Designing a minibinder against Devosia chlorophyllide reductase

A lone arginine stands at one edge of an otherwise largely hydrophobic, helical site on chlorophyllide reductase from Devosia. Every structure and outcome described here is computed, and none comes from a binding measurement.

Target sequence: MSPALKPVLFAALLSLTPTLAVAQTASSTDTGMISIAQVFELAERADGDRGARMAVTAYLAALGETTRALLQQAEARGISPVRCNTDISLTKHSVLEALHAAAPDSARWSNTPATPIIVADMFDRAGCL

Starting binder, 74 residues: SEEEVRELIRELRETKRRLLEKADPENERLVRIALNALIYAARTGALSVPMVRGAMEGVVLAFKRVLGIDLDDD

Structure prediction before any mutation:
């Protein structure tokens, strides 16, 4: 004597999807800014693609070296409004960690600007107040 | 495309001009270094348009956080 069993209804394989050769390239946001998805894609490709690795490195350097130079100059002049416990540092690892923490839902990645999250995390990791 | 790159360079030059207007004299060199590097990256194709635009956004945010310069004014 069994109570009603849950129906075991497997939808037939929805489709024999053709093997599309289309490379999946992540989109920028609706405003044309680099998205979380794009940063993830480039960072993943960086391990095996010199162009992607150079691009990620240049992007992170633009953010990190500019910030470091600003802080160093302000401190040398005695006018720094920001005090940090450590030097500014951006790595592929810290960026991926920050993006995952800020946007755990992958549905949001294609239209979420990556850069504000990366910059905020950069200051937070350095302990800047 | 070439049109996208030209528009991006125009945006970078305008951002550079706006930052130079608000930066004190000691920071003018840093503005030129950062924005000229991005213009170079855009012109040569070293970075894609979204990457350069993202880096420009990040530079603007760094100037805002460190020096209080705000380009969102009217």

Initially, binder D24 and E26 meet that arginine, target R77. The binder's third helix runs across the site, from M51 against target I34 and Y59 to V66 against target L70 and F123. Edits always refer to the binder, and the starting design is the first lead.

Trial 1. M51V with A62M is predicted to be strongly deleterious. In the current lead, M51 lies among target I34, L42, A55 and Y59, and A62 rests against target T67. The variant has no reliable pose. Valine may underfill its pocket, or methionine may crowd the target helix.

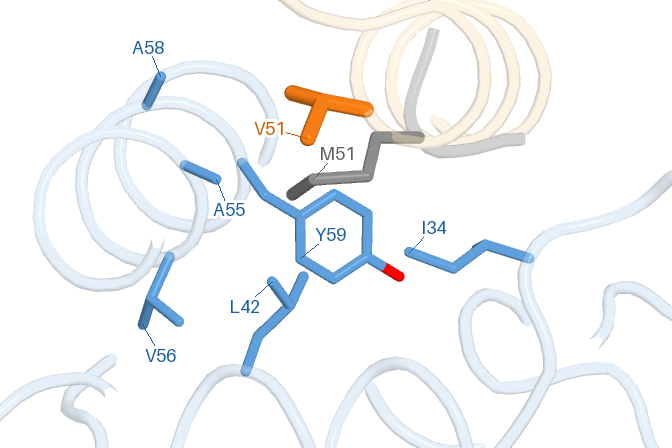
M51V near target I34, L42, A55 and Y59, with the old side chain gray, the new one orange and target residues blue. Each close-up shows one of several predicted models, with close polar atoms joined by dashes; the text follows the consensus of the predictions, so the two can differ.

Trial 2. Together, E26Y, L30T, V59H and R65Y give a poorer predicted binder. T30 and H59 add hydrogen bonds to target Q73 and T66, but T30 leaves target A69, and Y65 lacks the arginine's bond to the target C128 backbone. Binder L67 also loses target L70. The new polar contacts apparently fail to cover these losses.

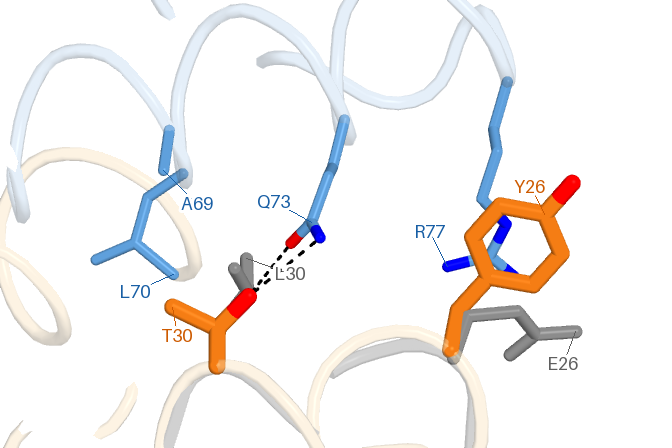
L30T and E26Y beside target A69, L70, Q73 and R77.

Trial 3. The set E26A, L35I, A46I and V66I is computed to be favorable and becomes the current lead. I66 keeps valine's contacts with target L70, L71 and F123 and adds T67, plausibly filling that hydrophobic patch better. A26 still touches target R77, I46 only grazes the target, and I35 makes no lasting contact. Binder P50 gains a backbone hydrogen bond with target I34. No single edit can be credited.

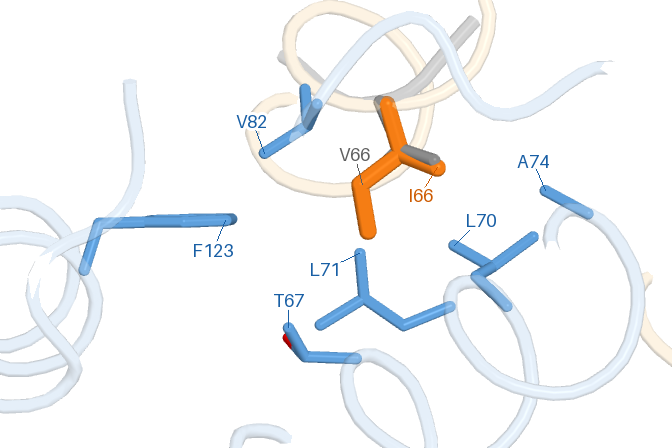
V66I among target T67, L70, L71 and F123.

Trial 4. N27D is predicted to be beneficial and is carried forward. Asparagine only brushes target L70, Q73 and R77, whereas aspartate forms a salt bridge with R77. The two side chains are nearly the same shape, so charge is the likely reason.

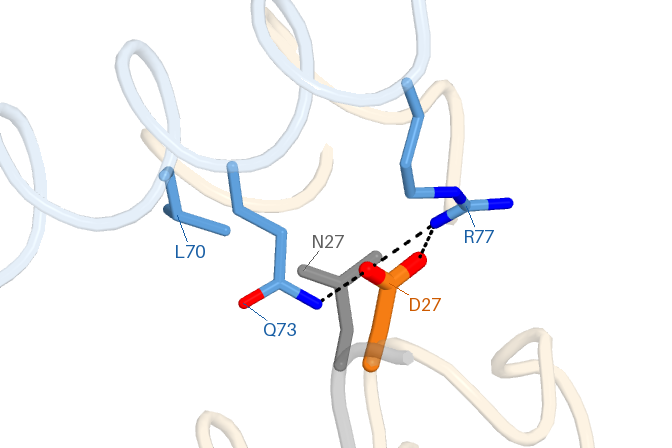
N27D facing target L70, Q73 and R77.

Trial 5. With L30K, L47Q, R53I and R65K, the design is predicted to bind far more weakly. No dependable pose emerges. In the current lead, L30 covers target A69 and L70, and L47 covers target A55, A58 and Y59, surfaces that probably suit polar replacements poorly. The two arginine edits may also contribute.

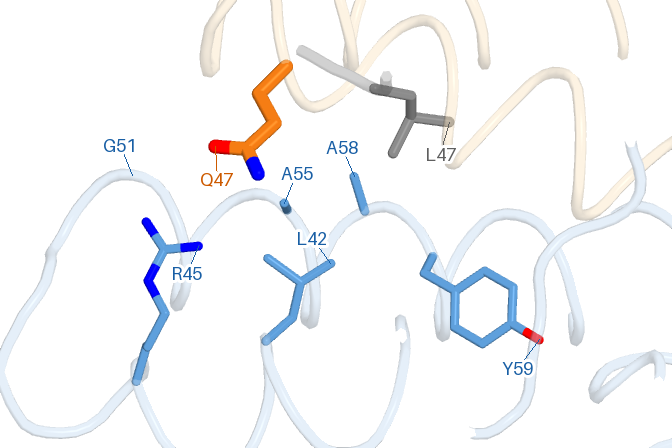
L47Q near target A55, A58 and Y59.

Trial 6. D27K, L30D, R53P and E57L are computed to be highly unfavorable as a group. The binder's placement becomes uncertain. Possible causes include lysine replacing a salt-bridge partner of target R77, aspartate facing target L70, and proline disturbing the third helix beside target M33.

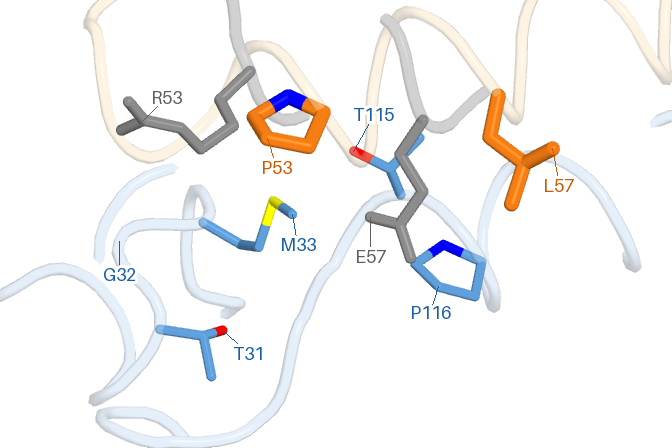
E57L and R53P near target G32, M33 and P116, with the variant overlaid on the earlier pose.

Trial 7. Combining L30V, R53Y, E57P and L67I yields a much poorer predicted binder. It adopts no convincing pose. Proline may break the helix where E57 meets target P116, and the edits at 30 and 67 reshape two contacts with target L70 at once.

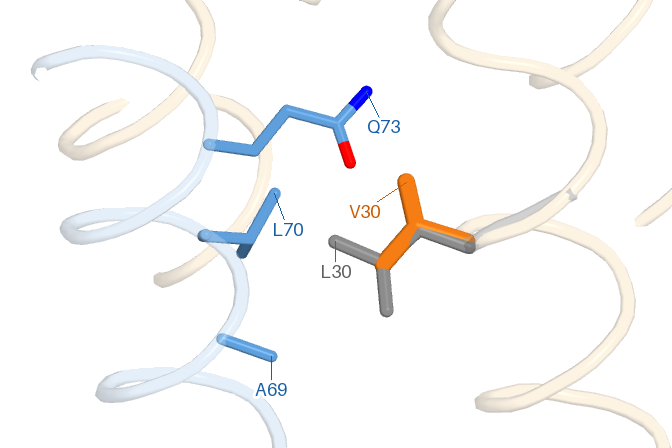
L30V beside target A69, L70 and Q73, with the variant overlaid on the earlier pose.

Trial 8. The combination of L30A, L47P, E57K and R65L is predicted to be severely deleterious. The model leaves its position unresolved. Alanine offers target L70 less surface, and leucine cannot reproduce R65's side-chain hydrogen bond to target C128, but any of the four edits could be responsible.

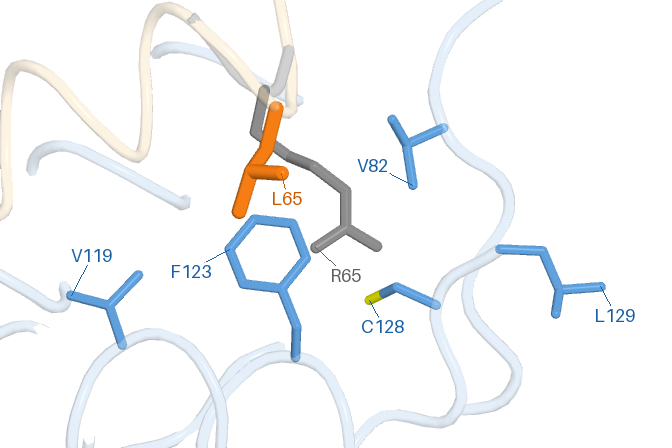
R65L near target V82, F123 and C128.

Trial 9. G58M alone is predicted to make the design bind much more weakly. Glycine makes only glancing contact with target L63, T115 and V119, and the methionine variant has no trustworthy pose. The binder helix probably passes too close here to admit a long side chain, so sparse contact need not mean free space.

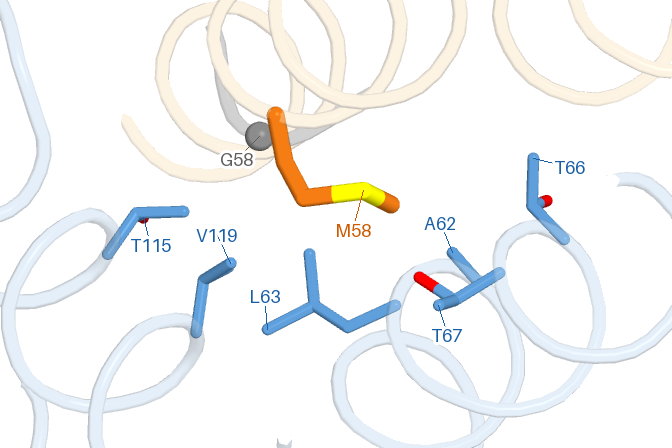
G58M among target L63, T115 and V119.

Trial 10. M51K is computed to be very unfavorable. The model no longer settles on a binding mode. Lysine resembles methionine in length and flexibility, so the likely cost is burying a charge among target I34, L42, A55 and Y59.

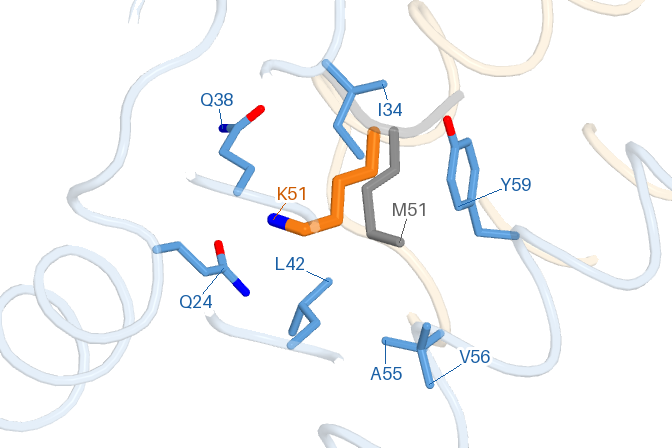
M51K near target I34, L42, A55 and Y59.

Trial 11. A26D plus M51Y makes a far poorer predicted binder. D26 keeps alanine's contacts with target Q73 and R77 without forming a salt bridge. Y51 hydrogen-bonds to the target Q38 backbone but gives up target A55 and Y59, and binder A55 loses target Y59 too. A poor fit of the rigid ring is plausible, though not isolated.

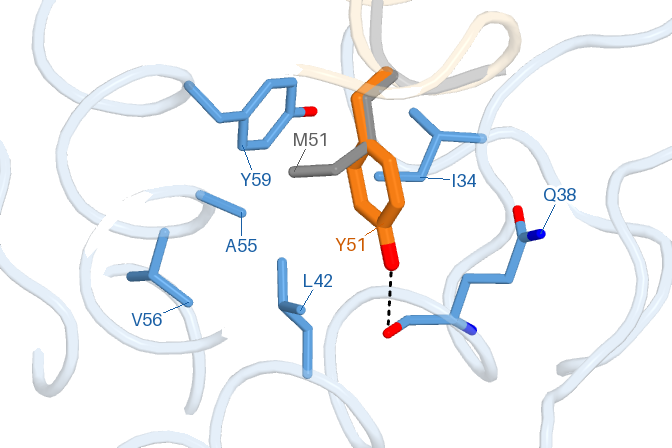
M51Y beside target I34, Q38, L42 and Y59.

Trial 12. For R53Q, the predicted effect is strongly deleterious. Arginine lies against target M33, while glutamine scarcely reaches target G32 and M33. The longer side chain may help hold this loop, although so small a contact change does not fully explain so large an effect.

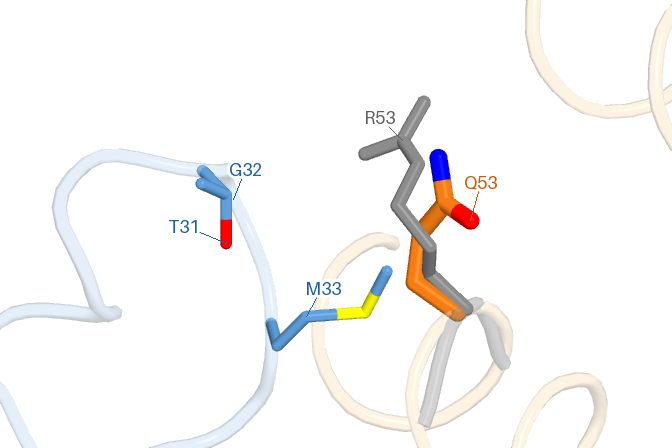
R53Q next to target T31, G32 and M33.

Trial 13. The F63Y variant is predicted to bind more weakly. Both rings contact target L70, and the added hydroxyl finds no hydrogen-bond partner on the target. Elsewhere, binder A55 loses target Y59 and binder I66 loses target T67, suggesting a small shift of the helix.

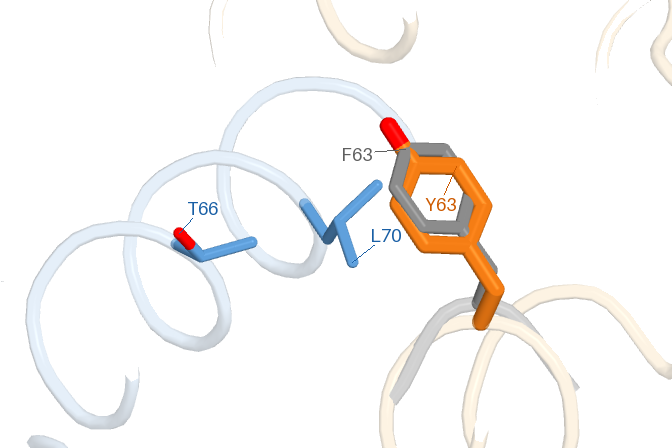
F63Y beside target T66 and L70.

Trial 14. A26E with E57Q is predicted to bind more tightly and becomes the current lead. E26, the starting residue restored, keeps the backbone hydrogen bond to target Q73 and adds a salt bridge with target R77, perhaps through a reach that aspartate lacked in trial 11. Q57 retains target P116 and adds M33. Either edit or both may supply the gain.

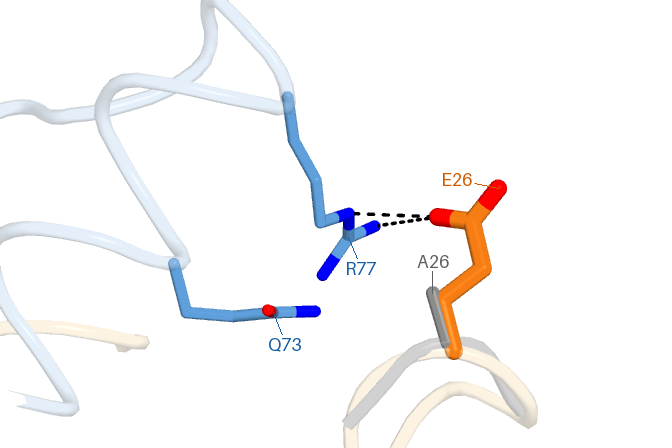
A26E facing target Q73 and R77.

Trial 15. Pairing L30F with M51L is computed to be unfavorable. F30 adds contact with target Q73, but binder L67 loses target L70. L51 keeps target I34 and Y59 while losing L42 and A55, so branched leucine may fill the pocket less completely. A new backbone hydrogen bond from binder G54 to target T115 does not appear to compensate.

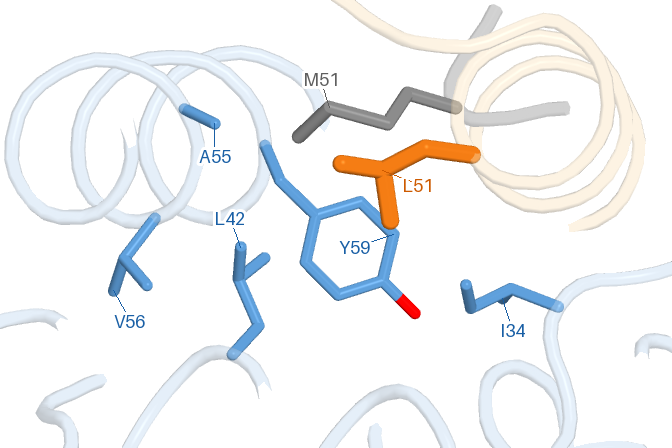
M51L among target I34, L42, A55 and Y59.

Trial 16. D24Y and R53F together are predicted to be deleterious by a wide margin. Y24 trades the salt bridge with target R77 for contact with target I79, and binder D27 loses its hydrogen bond to target Q73. F53 lies on target G32 and M33 but cannot make the arginine's bond to the G32 backbone. The rings seem poor substitutes for these polar links.

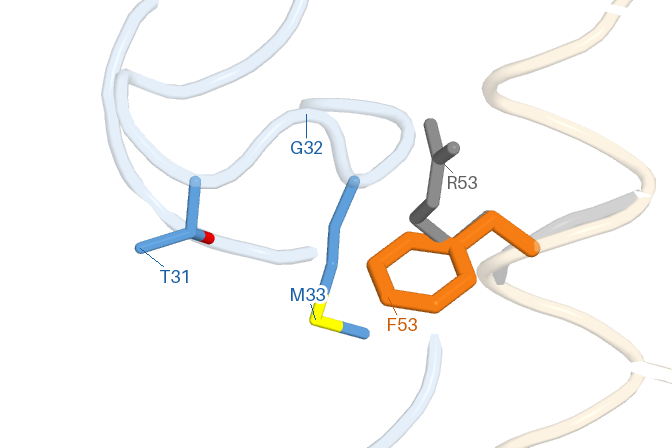
R53F against target T31, G32 and M33.

The best design overall comes from trial 14 and differs from the start by N27D, L35I, A46I, E57Q and V66I. It is a far better predicted binder, with a confidently modelled interface.

Final sequence: SEEEVRELIRELRETKRRLLEKADPEDERLVRIAINALIYAARTGILSVPMVRGAMQGVVLAFKRILGIDLDDD

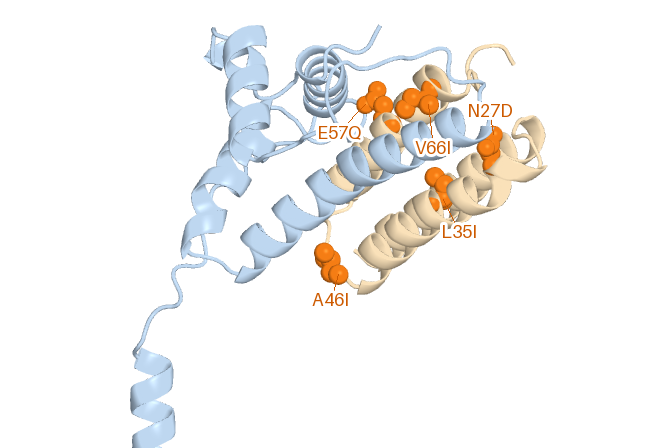
The whole final complex, with the target pale blue, the binder pale orange and side chains that differ from the start as orange spheres.

The predictions favor acidic side chains around target R77, supplied by binder D24, E26 and D27, with the clearest evidence at 27. Along the third helix, they favor methionine at 51 for the pocket of target I34, L42, A55 and Y59, glycine at 58, arginine at 53 beside target G32 and M33, and phenylalanine over tyrosine at 63.

With support only from combined edits, they also favor hydrophobic L30, I66 and L67 around target L70, L47 against target A55, A58 and Y59, neutral Q57 near target P116, and R65 reaching the target C128 backbone. They argue against charge at 51, bulk at 58 and shortening the side chain at 53, and more tentatively against prolines within the third helix or trading hydrophobic packing for an extra hydrogen bond.